The target is bacterial holo-[acyl-carrier-protein] synthase, and the starting design is a 94-residue helical minibinder. All structures and binding effects described here are computed predictions, and none has been measured.

Target sequence: MIIGLGIDIVDIARLEAIYSRFGRRFLEKIFTPRELSVLPDNALSHIAGRFAAKEAAVKALGTGFSRGIGPQDIETLRNENGDPQLHFLQQAALRAQSLGVARGHLSISHERSVAAAVVVLEA

Starting design: QYLFSKRANELYAQGLLDDEGMEMFQNILDIFFDYLEDFKSIEEVEKFIDKAFAKLDKKVAKTVTEEERKEVKKEFKETKKDMLEIYKMVKENQ

Co-folded model of the target and the binder:
């Protein structure tokens, strides 16, 4: 049973402008240390897709980044097959548990100027 | 280890921000990022940013021309816009 759905679109150039202004301090507020450890340098489209995934995930939880849930509470690491996979941490994990989430599905797509992510949460 | 934005570094290289100005700019960013999750609303963030950059603008006004000050204020405005967007990315879903 589908219990949550979220979509988000991120402007890659806009993200690039913010990253250019604030550097790694910006990424450190969005991504966990584990996520940062596997990011290649100058991979702005990759970063945009993973941020879109975090936004889509919290939309699917019905919270947004609120109630103690921040971007670092959603991890998007590759699984054994190389596909990005959602992991809910801390308050996001508690929210997912309270909703009865058994599985999360993530799809990320890139177009020249934007990255899009869709998240579906199932019981 | 580059704690400053590319544009702030350009202003410094042009003499539009001196050592003290760059230090003040960095302190503003440090406080913003260190306390990002502690701001209670976007209005609180905006008040912090406005007060902090107003203080820095007064410092800049003592060392540059009015035309140069206008250029520096443009950077503060653009930095403010991006800081507010970061707050929304971290604390609000819109």
């Amino acid at each position: 049973m589908i219990i949550g759905l979220g979509i988000d679109i991120v402007d890659i150039a806009r993200l690039e402008a913010i990253y250019s202004r604030f550097g790694r301090r910006f990424l450190e507020k969005i991504f966990t240390p584990r996520e940062l450890s596997v990011l290649p340098d100058n991979a702005l489209s990759h970063i945009a897709g993973r941020f879109a995934a975090k936004e889509a995930a919290v939309k699917a939880l019905g919270t947004g980044f609120s109630r103690g849930i921040g971007p670092q509470d959603i991890e998007t690491l590759r699984n054994e097959n190389g596909d990005p996979q959602l992991h809910f941490l801390q308050q996001a994990a508690l929210r997912a548990q309270s909703l009865g989430v058994a599985r999360g599905h993530l799809s990320i797509s890139h177009e020249r100027s934007v990255a899009a992510a869709v998240v579906v949460l199932e019981a | 280890q580059y704690l400053f934005s590319k544009r702030a570094n350009e202003l410094y290289a042009q003499g539009l921000l001196d050592d003290e100005g760059m230090e003040m700019f960095q302190n503003i960013l440090d406080i913003f990022f260190d306390y990002l999750e502690d701001f209670k609303s976007i209005e609180e963030v905006e008040k912090f940013i406005d007060k902090a950059f107003a203080k820095l603008d007064k410092k800049v006004a003592k060392t540059v021309t009015e035309e140069e000050r206008k250029e520096v204020k443009k950077e503060f405005k653009e930095t403010k816009k991006d800081m507010l967007e970061i707050y929304k990315m971290v604390k609000e879903n819109q």

The binder lays its second and fourth helices against a mostly helical face of the target. There, the target's I18, F22, F26 and F51 form a hydrophobic patch bordered by the positive R14, R21, R25 and K29. The binder covers the patch with L29, F33, M83, I86 and M89, while its V90 touches target P71.

Around the edge, binder D30 and D34 form salt bridges with target R25, E37 with K29, E75 and E78 with R21, E85 with R14, and D82 with both R14 and R21. Near the ends of the chain, binder S5 and E92 make backbone hydrogen bonds to target R21 and F65, respectively.

## Step 1: D34→L + E85→K

The D34→L + E85→K variant is predicted to bind far less avidly than the starting design, and it cannot be placed reliably on the target. Binder D34 pairs with target R25, and E85 with R14. Leucine cannot form a salt bridge and lysine brings a positive charge toward an arginine, so either mutation could be responsible.

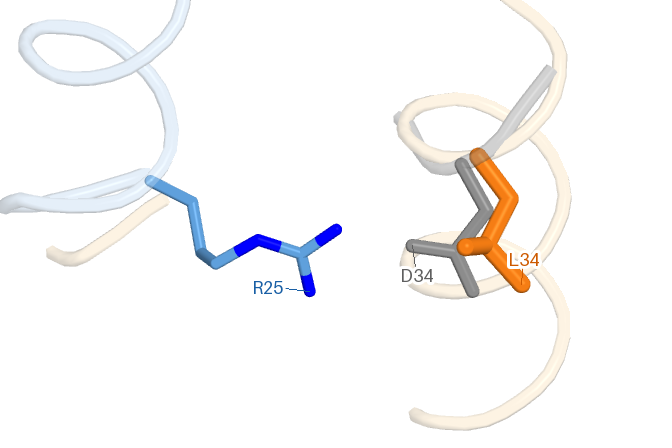
D34→L beside target R25, with the variant laid onto the earlier pose; in close-ups the old side chain is gray, the new one orange and target residues blue. Throughout, dashed lines are the polar contacts of just the one model drawn; the text follows the consensus of the predictions, so the two can differ.

## Step 2: R7→E + E85→S

If R7→E + E85→S is made, the binder is expected to bind about equally well. Binder E7 forms a salt bridge with target R21, which the arginine only grazed. S85 keeps a hydrogen bond to target R14 but gives up the salt bridge and the contact with I18, and binder S5 loses its backbone bond to R21. Gains and losses may cancel, and the starting design remains the best design so far.

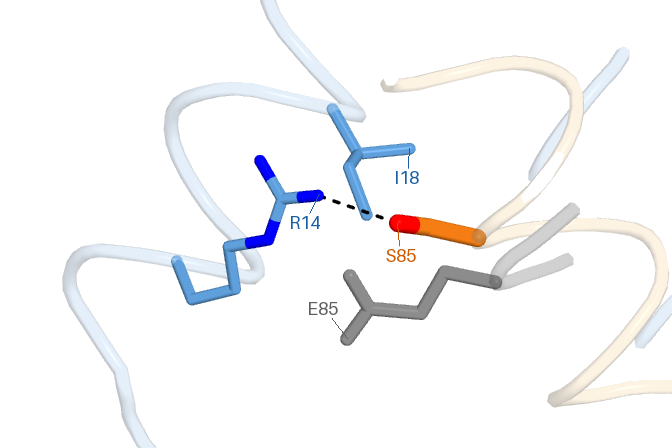
E85→S with target R14 and I18.

## Step 3: D34→G + I86→Q

With D34→G + I86→Q, the binder is predicted to rank far below the starting design, with no dependable binding position. Glycine removes binder D34's bridge to target R25 and tends to loosen a helix. Glutamine puts a polar amide where binder I86 nestles among target I18, F22 and F26. Both are plausible costs.

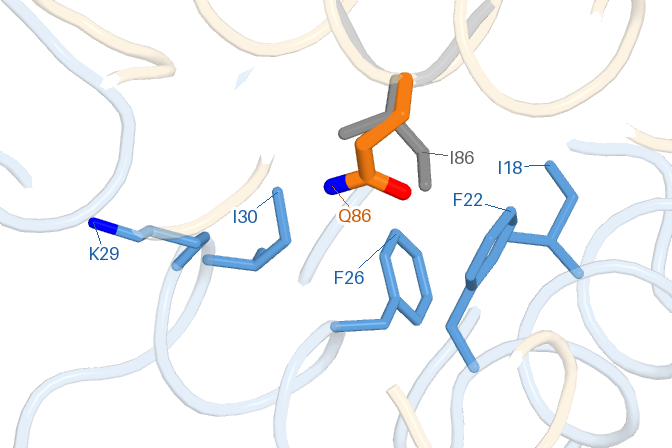
I86→Q among target I18, F22, F26, K29 and I30, with the variant laid onto the earlier pose.

## Step 4: F33→L + T79→I

F33→L + T79→I is predicted to strongly disfavor binding and leaves the pose uncertain. Binder F33 spans target F22, R25, F26 and K29, a surface that the smaller leucine may cover poorly. Isoleucine, meanwhile, lacks the hydroxyl with which binder T79 can hydrogen-bond to target R21. The two effects cannot be separated here.

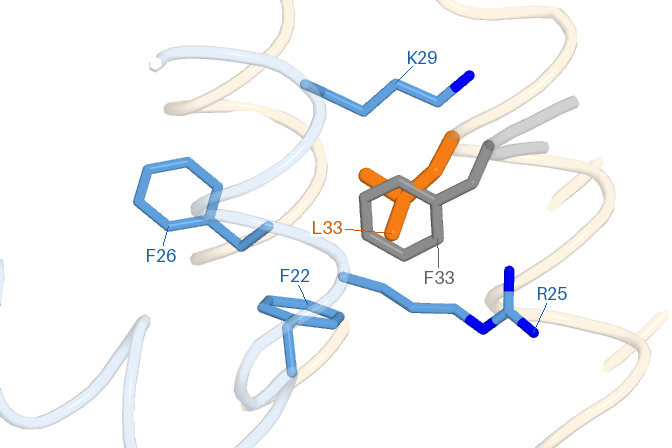
F33→L with target F22, R25, F26 and K29.

## Step 5: E37→K + E85→S

Swap in E37→K + E85→S and the design ends up a much weaker predicted binder, without a settled pose. Binder E37 pairs with target K29, so the mutation sets lysine against lysine. E85→S was tolerated in step 2, which casts suspicion on this charge reversal, although R7→E may have compensated for the serine there.

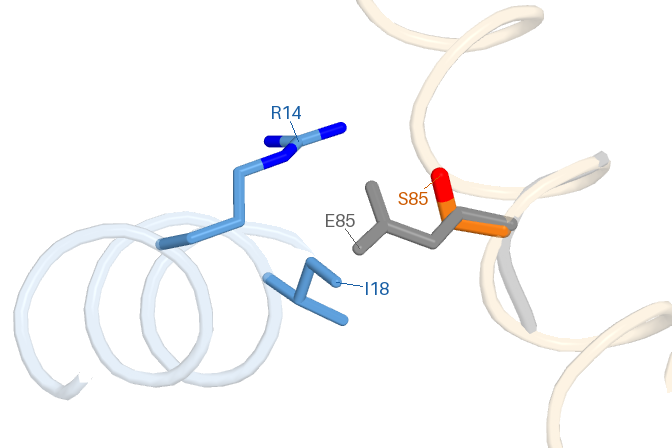
E85→S near target R14 and I18, with the variant laid onto the earlier pose.

## Step 6: L36→Y + D82→E

L36→Y + D82→E is expected to weaken binding greatly, and no trustworthy complex emerges. Binder L36 rests against target K29, while D82 bridges R14 and R21 and lies against I18 and F22. Glutamate keeps the charge but reaches farther, and tyrosine is bulkier than leucine. Poor fit at either position is a possible explanation.

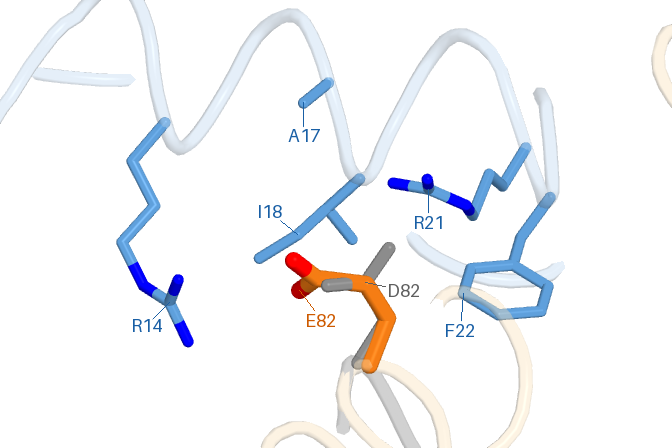
D82→E with target R14, A17, I18, R21 and F22.

## Step 7: L36→I + E85→A

The L36→I + E85→A variant is predicted to bind less avidly than the starting design, and its placement is uncertain. Isoleucine changes the shape that binder position 36 presents to target K29. Alanine at position 85 can make neither glutamate's salt bridge to target R14 nor serine's hydrogen bond. Either change may contribute.

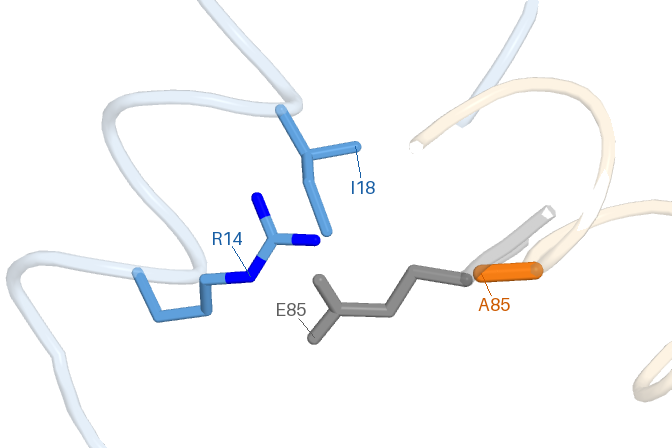
E85→A with target R14 and I18.

## Step 8: E78→K

If E78→K is made, the binder is predicted to bind far worse, with no reliable pose. This lone mutation replaces binder E78's salt bridge to target R21 with a like charge. Repulsion at the target's positive rim is the likely cause.

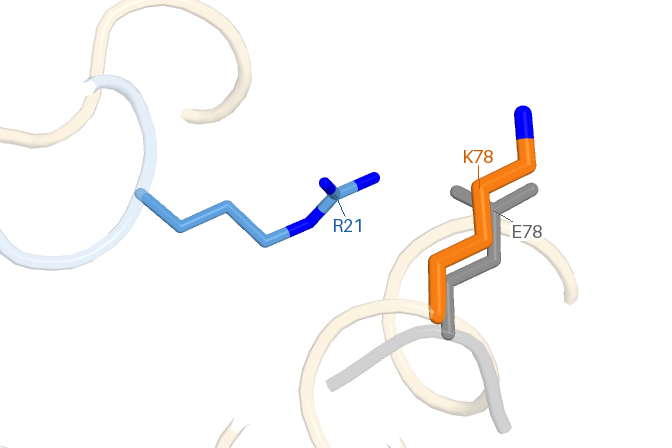
E78→K beside target R21.

## Step 9: T79→K + E85→L

With T79→K + E85→L, the binder is expected to rank far below the starting design, and where it sits is unclear. Binder T79 hydrogen-bonds to target R21 and touches F22, so a lysine there would bring a positive charge close to both. Leucine at binder position 85 also removes the bridge to target R14, so the lysine cannot be singled out.

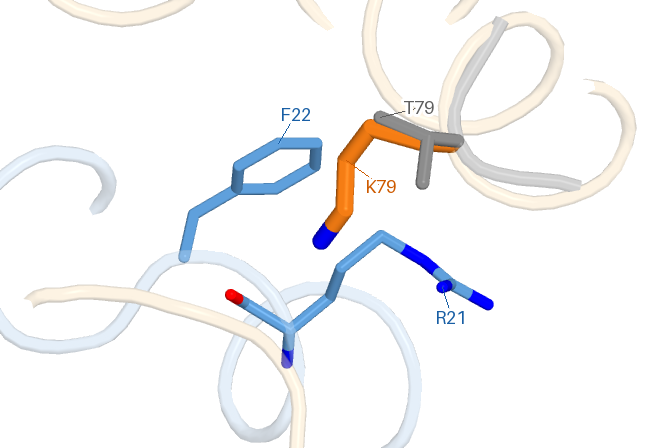
T79→K near target R21 and F22, with the variant laid onto the earlier pose.

## Step 10: F4→Y

F4→Y, in the binder's opening loop, is predicted to favor binding. Binder F4 only brushes target R21, whereas Y4 lies against R25 and hydrogen-bonds to it. The added hydroxyl probably gives the ring a useful partner at the polar edge of the site. This variant becomes the best design so far.

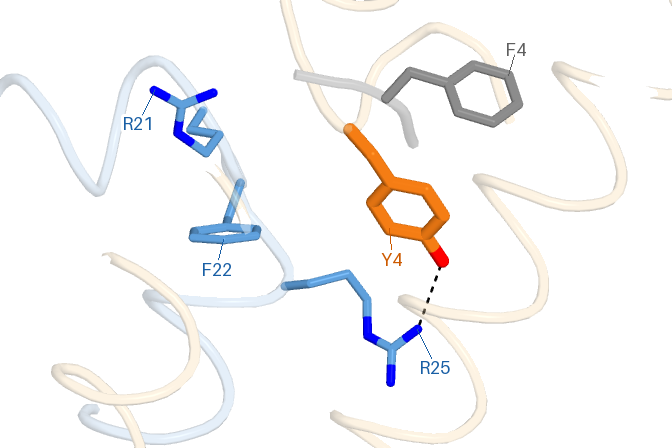
F4→Y with target R21, F22 and R25.

## Step 11: E85→F + E92→G

Swap in E85→F + E92→G and the design ends up a stronger predicted binder than the F4→Y variant. Binder F85 gives up the bridge to target R14 and settles against I18 and F51, extending the hydrophobic contact. G92 skims the target's F65, S66, R67 and I69, where E92 only skimmed F65.

Elsewhere, binder K6 gains a backbone hydrogen bond with target S20, S5 trades packing against R21 for a hydrogen bond to its backbone, and T79 lets go of R21. The aromatic contact is an attractive explanation, but the credit belongs to the pair. Both mutations are carried forward.

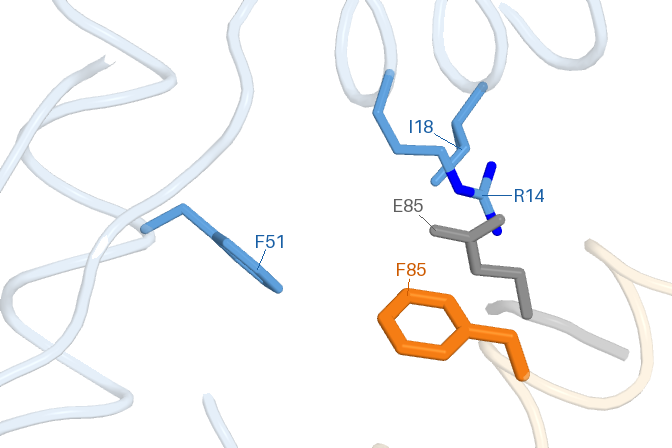
E85→F with target R14, I18 and F51.

## Step 12: M89→I

M89→I is expected to leave binding about as it is. In the best design so far, binder M89 touches target I30, F51, F65 and P71. Isoleucine misses P71 but keeps the rest, suggesting that this pocket accepts more than one hydrophobic shape. Methionine stays.

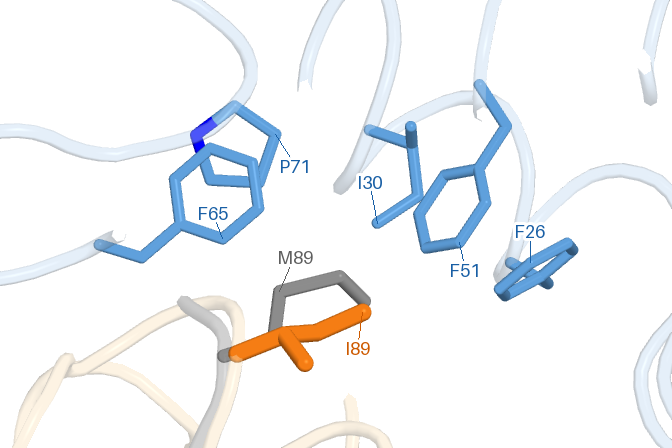
M89→I with target F26, I30, F51, F65 and P71.

## Step 13: E78→Q + I86→W

The E78→Q + I86→W variant is expected to bind far less avidly than the best design so far, and it has no credible pose. By now, binder E78 makes only glancing contact with target R21, while I86 sits against F22 and F26. Tryptophan may be too large for that space, though losing the negative charge at position 78 could also matter.

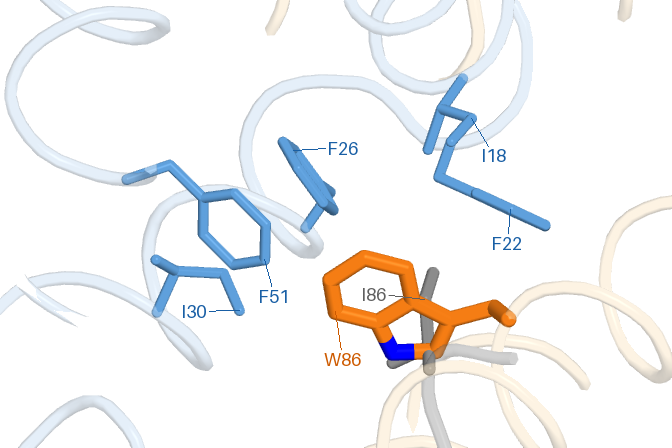
I86→W with target I18, F22, F26, I30 and F51.

## Step 14: M89→N

If M89→N is made, the binder is predicted to bind far worse. Binder N89 retains target F51 but loses I30, F65 and P71. Elsewhere, binder I86 gains contact with target I18, and R7 slips off S20. Since isoleucine was tolerated, the likely problem is a short, polar side chain in a pocket that needs hydrophobic filling.

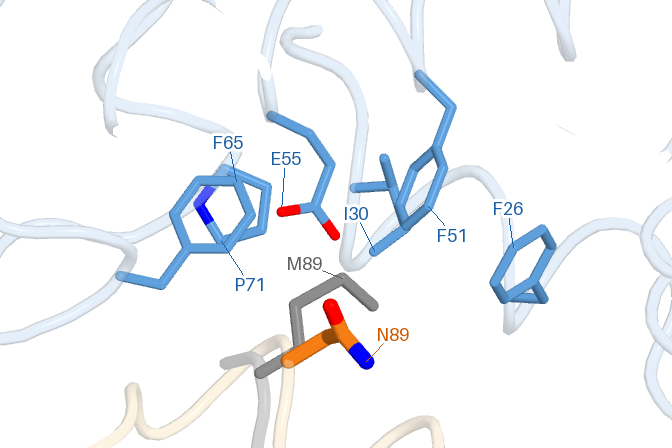
M89→N with target F26, I30, F51, E55, F65 and P71.

## Step 15: L29→E

With L29→E, the binder's predicted rank falls far below that of the best design so far. Binder E29 still touches target F22, but now holds a charge against a nonpolar ring, which is probably costly. Binder K6 and R7 also lose their backbone hydrogen bonds to target S20, and renewed contacts from T79 and D82 to target R21 do not appear to compensate.

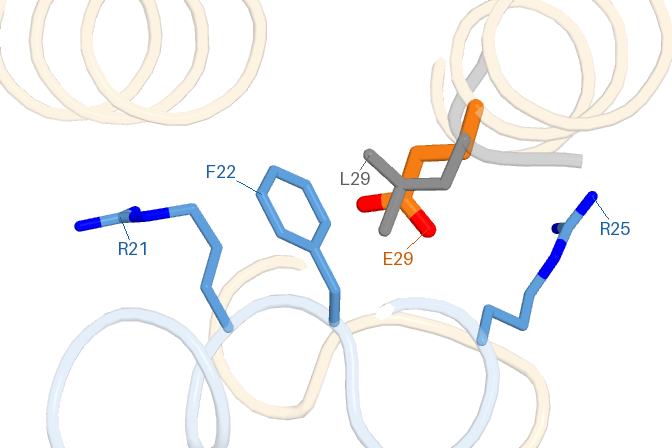
L29→E with target R21, F22 and R25.

## Step 16: Y2→L + M83→F

Y2→L + M83→F is predicted to strongly disfavor binding. Binder position 2 loses a faint contact with target R24, F83 touches target F22 just as methionine does, and binder R7 no longer rests on S20. These small changes do not explain so large a drop.

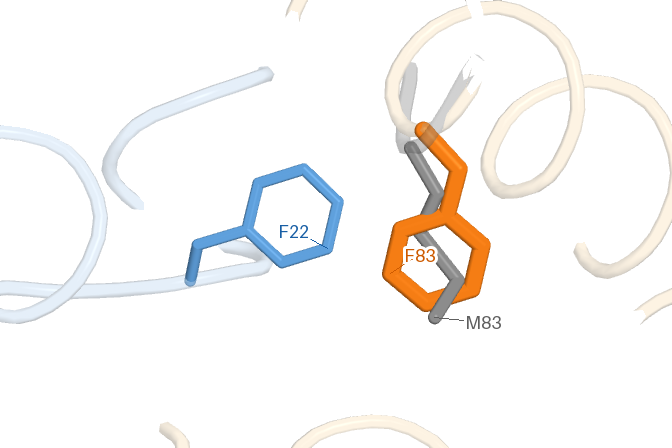
M83→F beside target F22.

## Step 17: V90→I

Swap in V90→I and the design ends up a weaker predicted binder. Binder V90 lightly touches target K29, G70 and P71, while I90 presses against K29 and P71. At the same time, binder N93 loses its backbone hydrogen bond with target F65. The extra bulk may nudge the binder's end away from that loop.

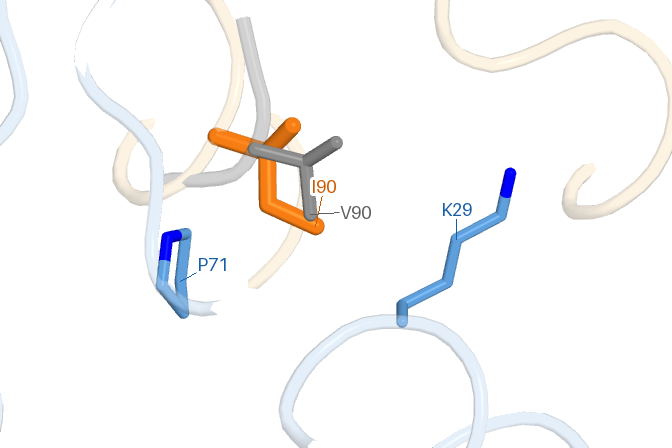
V90→I with target K29 and P71.

## Step 18: M22→Y + D82→L

M22→Y + D82→L is expected to improve binding. Binder L82 gives up the salt bridges to target R14 and R21, keeps I18 and F22, and adds packing against A17 and R21, while binder R7 stops leaning on S20. Leucine plausibly suits these nonpolar surroundings better than aspartate.

Binder position 22 has no lasting target contact before or after, so the leucine is the likelier source of the gain, though an indirect effect of the tyrosine remains possible. Both mutations enter the best design so far.

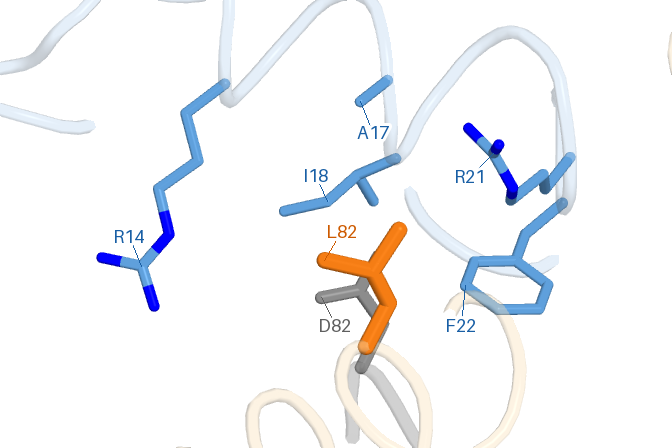
D82→L with target R14, A17, I18, R21 and F22.

## Step 19: D30→G + I86→V

The D30→G + I86→V variant is predicted to bind far less avidly than the best design so far. Binder G30 replaces the salt bridge to target R25 with a backbone hydrogen bond and may destabilize its helix. V86 still meets target F22 and F26, with less bulk, and binder M89 shifts from target F65 toward F26. Either mutation could account for the loss.

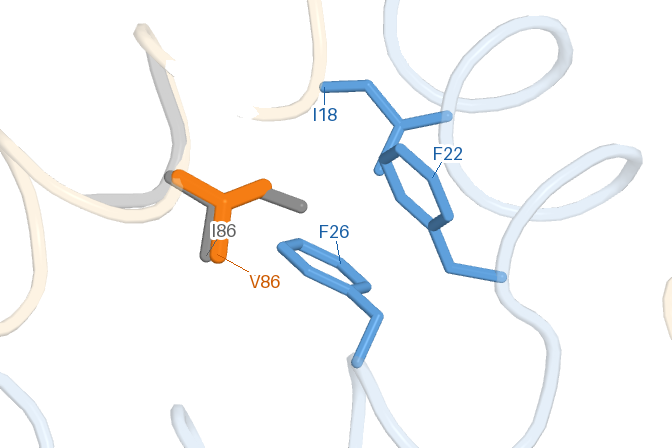
I86→V with target I18, F22 and F26.

## The resulting design and what the target favors

The best design overall is that of step 18, carrying F4→Y + M22→Y + D82→L + E85→F + E92→G. It is predicted to bind far better than the starting design, and its interface is modelled with confidence.

Final design: QYLYSKRANELYAQGLLDDEGYEMFQNILDIFFDYLEDFKSIEEVEKFIDKAFAKLDKKVAKTVTEEERKEVKKEFKETKKLMLFIYKMVKGNQ

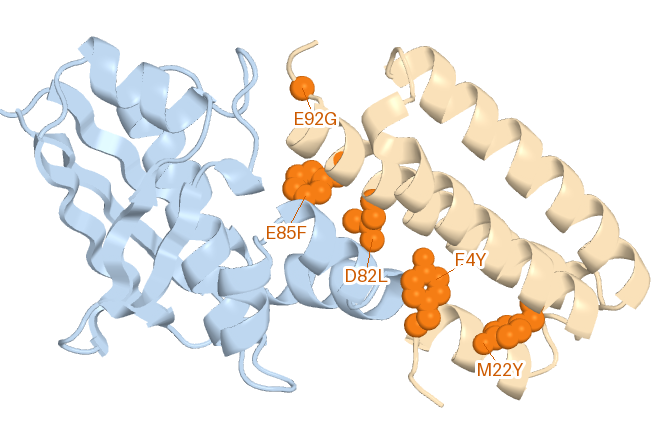
The whole final complex, with the target pale blue, the binder pale orange and side chains that differ from the start as orange spheres.

The predictions favor a well-fitted hydrophobic center. Binder L29, F33, T79, L82, M83 and I86 surround target F22, with F33 and I86 also covering F26. L82 and F85 extend this cover over target I18, with F85 finally resting against R14 as well, although each arrived with a second mutation. Binder position 89 needs a nonpolar side chain, such as methionine or isoleucine, against target I30, F51 and F65.

At the rim, the predictions favor keeping acids opposite the target's positive residues: binder D30 and D34 at R25, E37 at K29, and E75 and E78 near R21. Much of that evidence comes from paired mutations, and the salt bridges at positions 82 and 85 appear replaceable by suitable hydrophobic contacts. Tyrosine is preferred to phenylalanine at binder position 4, beside target R25, and the neighboring residues 5 to 7 hydrogen-bond to the backbone of target S20 and R21.

The clearest things to avoid, each predicted from a single mutation, are a positive charge at binder position 78, an acid at 29, a small polar residue at 89 and extra bulk at 90. Every variant that altered binder F33, L36, T79, M83 or I86 also fared worse, always alongside another mutation, so the predictions favor leaving those side chains as they are.